Interviewer: The target is phage repressor protein C from Azotobacter: MSTWYEQAKARMRERQISQEQMAERMGVTQGAIGHWLNGRREPKLEVINQMLELLDLPPLVVTAPPAESEETPLVHEGKLEPSAFRRAPMKGIAQLGPDGYWDVLDYADGWVDIPSSDPDAYSLRVRGDSMSPAIRDGWAIWCEPNRDPVSGEYVMVRRTNGQQMVKELLYANSECVSLMSINASYGRLTIPWSEIEHIHPVGGIVPPSKISY

The starting nanobody, numbered sequentially like the target, is: EVQLLESGGGEVQPGGSLRLSCAASGFNLMFSNMSWYRQAPGKQREWVSIIRITGATEYAESVKGRFTISRDNAKNTLYLQMSSLRAEDTAVYYCARLYSGRINPGRVENYVYWGQGTLVTVKP

Designer: All structures and binding effects here are computed, not measured.

Interviewer: Are the binder mutations Ile53Trp, Thr54Ile and Arg102Gly together expected to enhance or reduce affinity?

Designer: They are expected to reduce it greatly. In the binder's CDR2 loop, Ile53 rests against target Trp193 and Glu197, and Thr54 against target Ser194, while Arg102 in CDR3 has no stable partner. The variant has no reliable pose, and I can't single out one mutation. The starting design remains the running best.

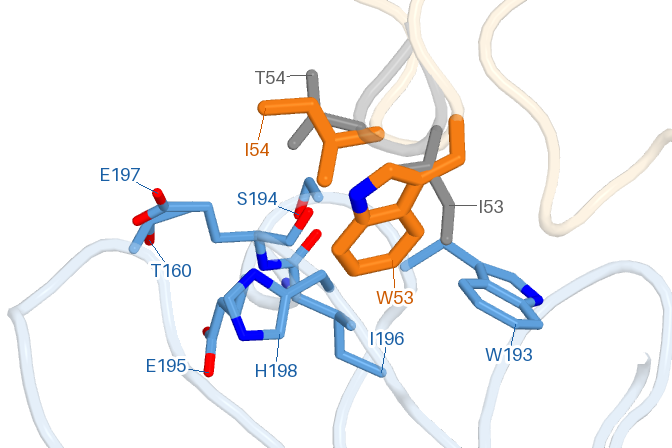
Ile53Trp and Thr54Ile are overlaid on the earlier pose near target Trp193, Ser194 and Glu197, with old side chains gray, new ones orange and target residues blue. These views use one predicted model apiece and draw its polar contacts as dashes; the description keeps to bonds found in a majority of the models.

Interviewer: Do Asn28Tyr, Phe31Leu and Ser100Gln make it a weaker binder?

Designer: Yes, it is predicted to be far weaker. Binder Asn28 and Ser100 originally hydrogen-bond to target Asp148 and His200, respectively. Phe31, in CDR1, nestles among target Asp148, Pro149, Ala172, Trp193 and Ile199. Disturbing any of these could be costly, but the variant's placement is too uncertain to say which.

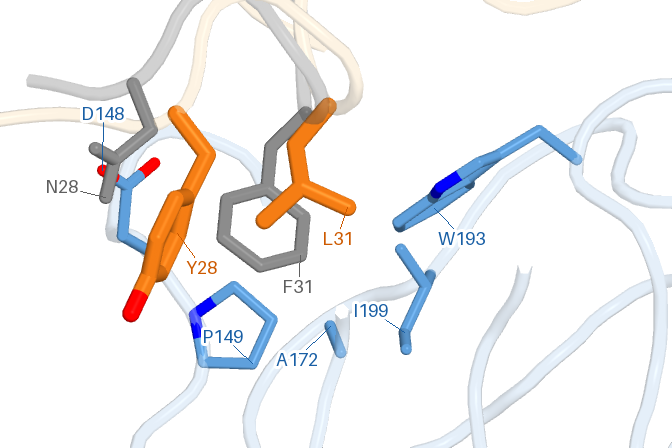
Phe31Leu and Asn28Tyr appear with target Asp148, Pro149 and Trp193.

Interviewer: Does Thr54Phe alone improve binding, or is it a liability?

Designer: It's a predicted liability. An aromatic ring may be too bulky where the small threonine meets target Ser194, though there is no dependable pose to confirm that.

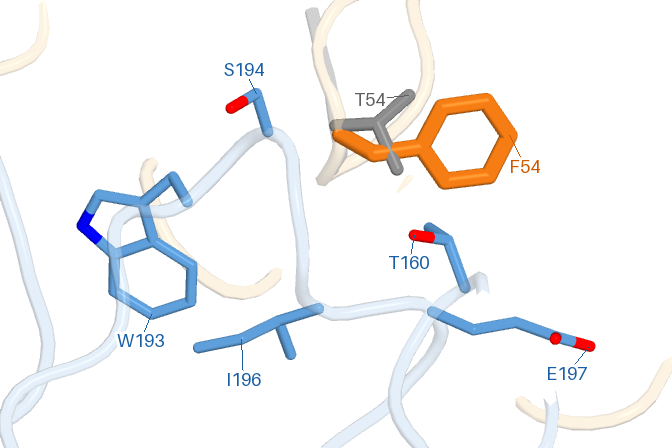
Thr54Phe is overlaid on the earlier pose beside target Ser194.

Interviewer: Is the Asn28Leu variant a stronger binder?

Designer: No, it is modelled to bind about as well, so it isn't kept. Leucine loses the side-chain hydrogen bond to target Asp148, retains the backbone one and reaches target Thr63. Binder Phe31 also loses touch with target Ala172. The gains and losses may cancel.

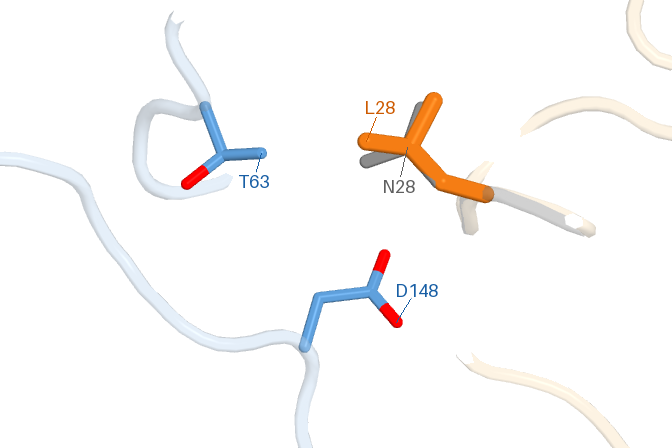
Asn28Leu appears with target Thr63 and Asp148, the old binder overlaid on the new pose.

Interviewer: With Thr54Val, Tyr99Phe and Arg102Lys, would you call the binder stronger or weaker?

Designer: Much weaker, by prediction. These conservative-looking mutations remove hydroxyls from binder Thr54, beside target Ser194, and binder Tyr99, beside target Asp120 and Asn146. Those polar surroundings may favor hydroxyls, but without a trustworthy pose the cause stays open.

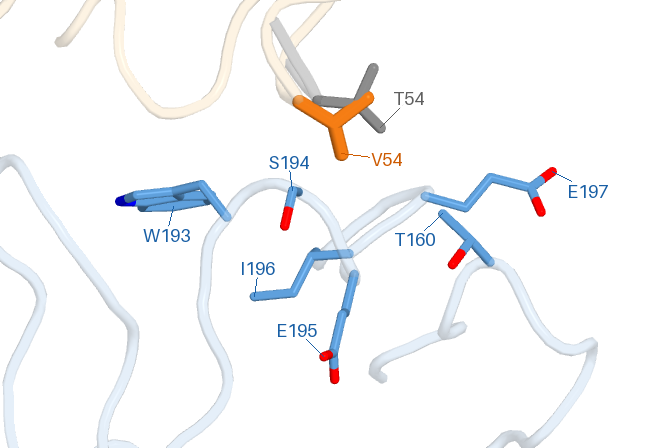
Thr54Val is overlaid on the earlier pose near target Trp193 and Ser194.

Interviewer: Is Val112Ile expected to be affinity-enhancing or affinity-reducing?

Designer: Expected to be enhancing. Valine at this CDR3 position makes no lasting contact, whereas isoleucine lies against target Asn146. One extra carbon seems to provide the reach. This variant becomes the running best.

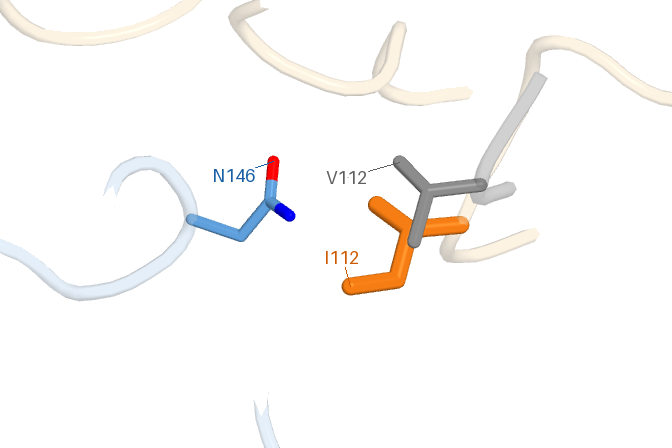
Val112Ile is shown beside target Asn146.

Interviewer: Does adding Phe31Tyr, Arg97Glu and Ser100Asp weaken binding?

Designer: Yes, predicted binding falls sharply, with no convincing pose. In the running best, binder Arg97 forms a salt bridge with target Asp148, so glutamate could turn attraction into repulsion. Aspartate may upset binder Ser100's hydrogen bonds to target Asn146 and His200, and tyrosine brings a hydroxyl into Phe31's largely nonpolar pocket. The trial doesn't separate these possibilities.

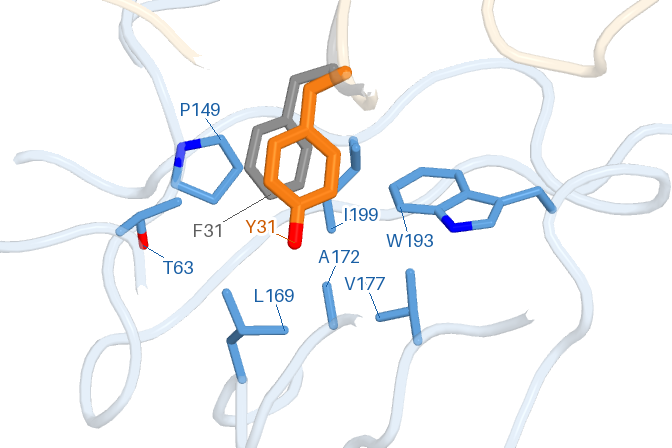
Phe31Tyr is overlaid on the earlier pose among target Pro149, Ala172, Trp193 and Ile199.

Interviewer: Is Phe31Met by itself an improvement or a liability?

Designer: A large computed liability, and the binder can no longer be placed reliably. Methionine is hydrophobic too, so I infer that the pocket around target Pro149, Trp193 and Ile199 also needs phenylalanine's flat, rigid shape.

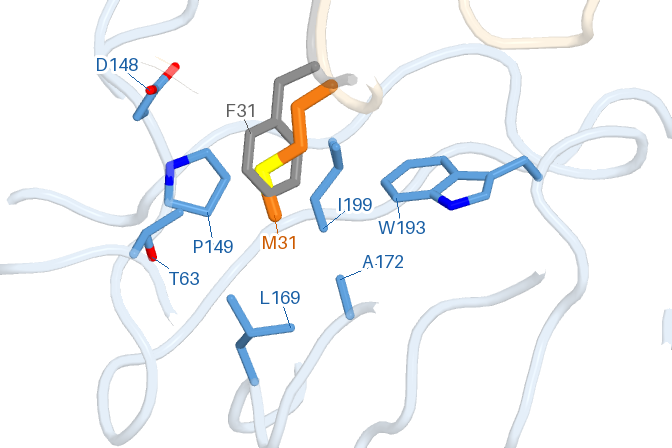
Phe31Met is shown among target Pro149, Ala172, Trp193 and Ile199.

Interviewer: Is the Tyr99Arg variant a stronger binder?

Designer: Yes, it is predicted to be far stronger. In the running best, this CDR3 tyrosine leans on target Pro119 and Asn146. Arginine instead forms a salt bridge with target Asp120, and that charge pairing probably drives the gain. Binder Asn28 also fits closer to target Asp148, and binder Ile53 to target Ile196 and Glu197. Arg99 is carried forward with Ile112.

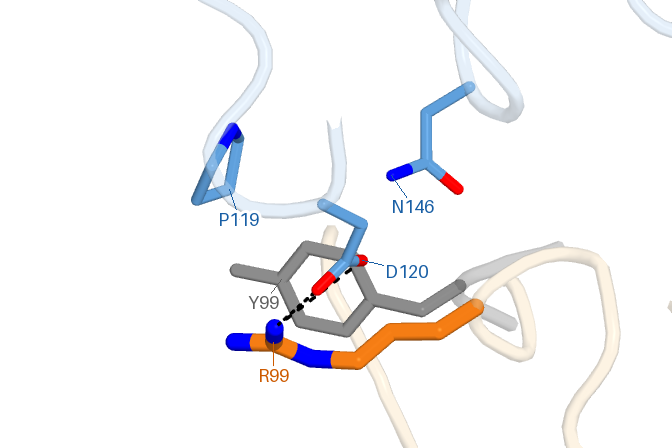
Tyr99Arg appears with target Pro119, Asp120 and Asn146.

Interviewer: If Asn28Leu were made on this new background, would the result be stronger or weaker?

Designer: Neither; computed binding is comparable. Leucine again trades the side-chain hydrogen bond to target Asp148 for contact with target Thr63, keeping the backbone bond. Binder Phe31 exchanges target Ala172 for Thr63. The running best keeps Asn28.

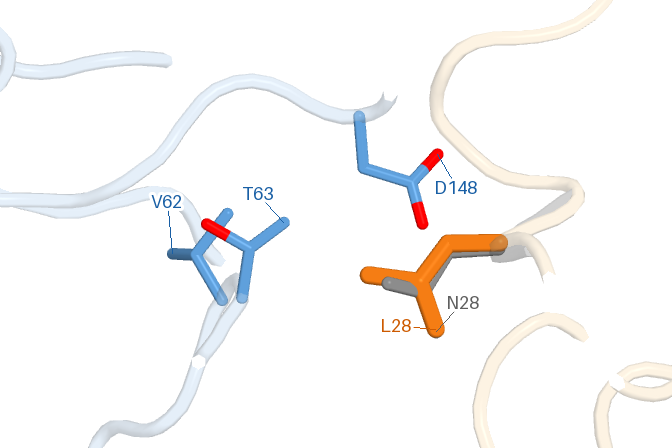
Asn28Leu appears near target Val62, Thr63 and Asp148, the old binder overlaid on the new pose.

Interviewer: Would you expect Leu98Asp to raise or lower affinity?

Designer: It is expected to lower it. Binder Leu98 has no consistent target contact, aspartate only grazes target Asn146, and binder Asn28 loses its close fit against target Asp148. Those contacts explain little. Perhaps leucine supports CDR3's shape, or a negative charge is unwelcome near this site's aspartates.

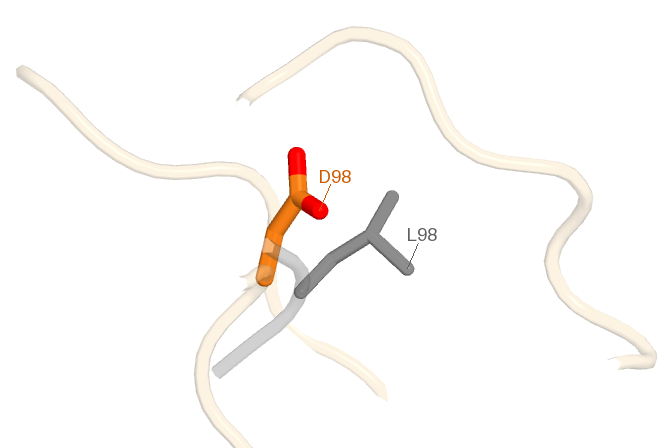
Leu98Asp is shown with no target residue near enough to draw.

Interviewer: Do Phe31Val, Ile53Val and Arg99Lys make the binder weaker?

Designer: Yes, much weaker in the predictions, with no settled pose. The valines offer less bulk on either side of target Trp193, and lysine, though still positive, may pair less well with target Asp120. Any of these could contribute.

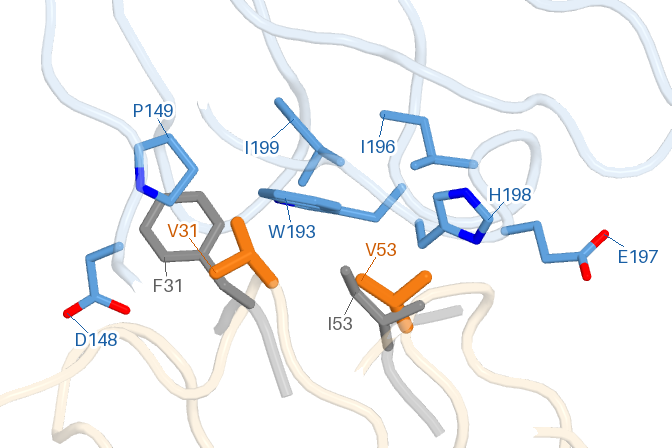
Phe31Val and Ile53Val appear with target Pro149, Trp193 and Glu197.

Interviewer: Do Asn28Lys, Met30Phe and Ser100Leu help binding, or are they a liability?

Designer: Together they're a severe predicted liability. Binder Met30 touches target Trp193, and phenylalanine adds target Ala172, Asn173 and Ser174. Binder Arg97 swaps packing on target Asn146 for a salt bridge to Asp148. But Lys28 keeps only the backbone bond to target Asp148, and Leu100, though touching target Pro145 and His200, loses serine's hydrogen bonds to Asn146 and His200. The lost bonds may outweigh the added contacts.

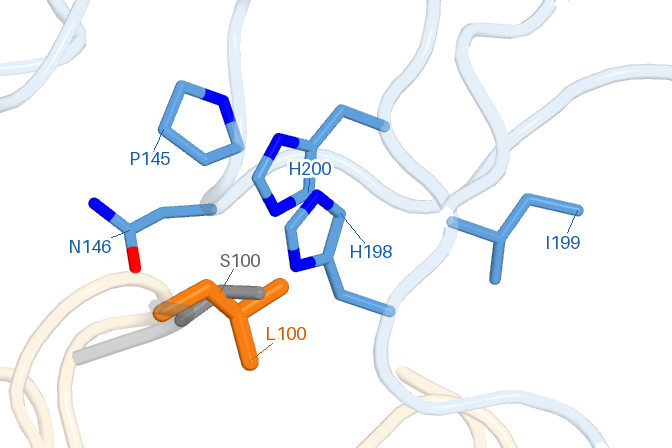
Ser100Leu is shown with target Pro145, Asn146 and His200.

Interviewer: Is a variant with Asn28Tyr, Phe31Ile and Ser100Arg stronger?

Designer: No, it is modelled as far weaker, and its pose is uncertain. It removes the ring from the pocket by target Trp193 and puts a long, charged side chain where serine bonds to target His200. Either could hurt, as could tyrosine's bulk beside target Asp148.

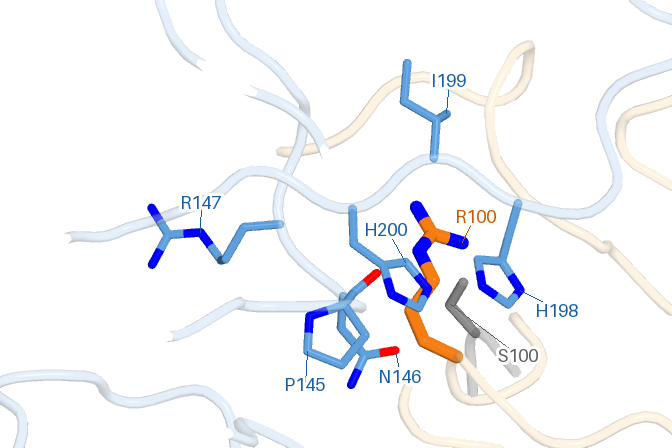
Ser100Arg is overlaid on the earlier pose near target Pro145, Asn146 and His200.

Interviewer: If Thr54Asn, Arg99Tyr and Ile103Thr were made, would you call the result stronger or weaker?

Designer: Far weaker, as computed. Binder position 54 still meets target Ser194, and binder position 103 still lacks a regular partner. Tyrosine returns to target Pro119 and Asn146, giving up the Asp120 salt bridge. That reversal is the likeliest cause, given Tyr99Arg's effect alone, although binder Arg97 also shifts from target Asn146 to Asp148.

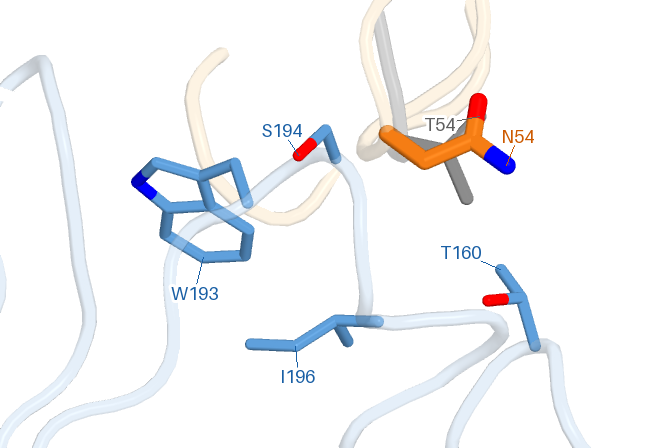
Thr54Asn appears near target Trp193 and Ser194, the old binder overlaid on the new pose.

Interviewer: Is Ile53Met expected to enhance affinity or reduce it?

Designer: Expected to reduce it. Methionine keeps contact with target Trp193 and reaches His198, but loses Ile196 and Glu197. Isoleucine's compact, branched shape appears to suit that patch better than a flexible chain.

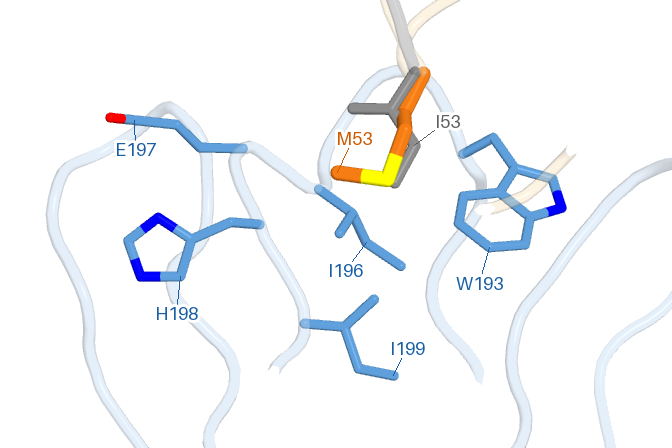
Ile53Met is shown with target Trp193, Ile196, Glu197 and His198.

Interviewer: Do Asn28Gln, Ser32Ala and Gly101Leu make this a weaker binder?

Designer: No, a stronger one by prediction, and all three are kept. In CDR3, Gly101 only brushes target His198 and His200, whereas leucine settles against target Tyr122, Pro145 and His200, whose rings suit a nonpolar side chain. Binder Gln28 keeps the packing and backbone bond with target Asp148 but loses the side-chain bond. Binder position 32 has no persistent contact either way, and binder Ile53 gains target His198. Leucine is the plausible contributor, but no trial isolates it.

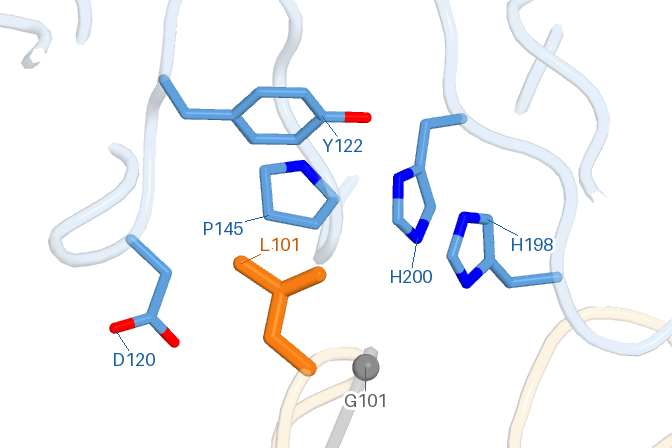
Gly101Leu appears with target Tyr122, Pro145 and His200.

Interviewer: Which design is best overall?

Designer: The one carrying Asn28Gln, Ser32Ala, Tyr99Arg, Gly101Leu and Val112Ile. It has a confidently modelled interface and is predicted to bind far better than the start. Its sequence is: EVQLLESGGGEVQPGGSLRLSCAASGFQLMFANMSWYRQAPGKQREWVSIIRITGATEYAESVKGRFTISRDNAKNTLYLQMSSLRAEDTAVYYCARLRSLRINPGRVENYIYWGQGTLVTVKP

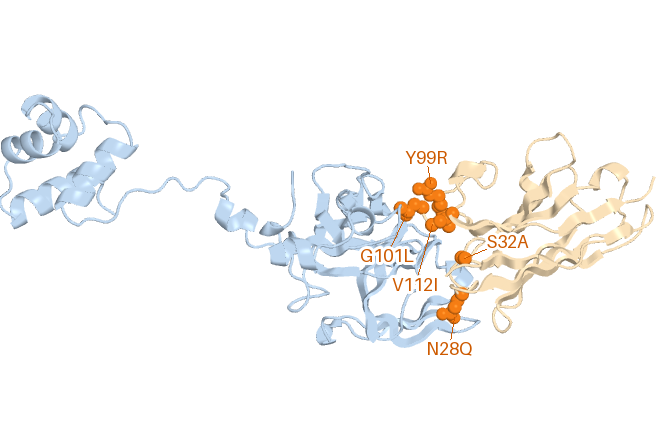
The whole final complex shows the target in pale blue and the binder in pale orange, with side chains that differ from the start as orange spheres.

Interviewer: What does this target want from a binder?

Designer: The predictions favor well-fitted hydrophobic side chains around target Trp193: phenylalanine at binder position 31, reaching target Pro149 and Ile199, and isoleucine at 53. In CDR3, they favor arginine at 99 to pair with target Asp120 and isoleucine at 112 to reach target Asn146. On evidence from combined mutations, they also favor a small, hydrogen-bonding serine at 100 and leucine at 101, both against target Pro145 and His200. Binder position 28 is more tolerant, with asparagine, leucine and glutamine all preserving the backbone bond to target Asp148.

The predictions argue against methionine at binder positions 31 or 53, phenylalanine at 54 and aspartate at 98. Every combination replacing binder Phe31, Arg99 or Ser100 also fares much worse in the modelling, so those are residues to preserve.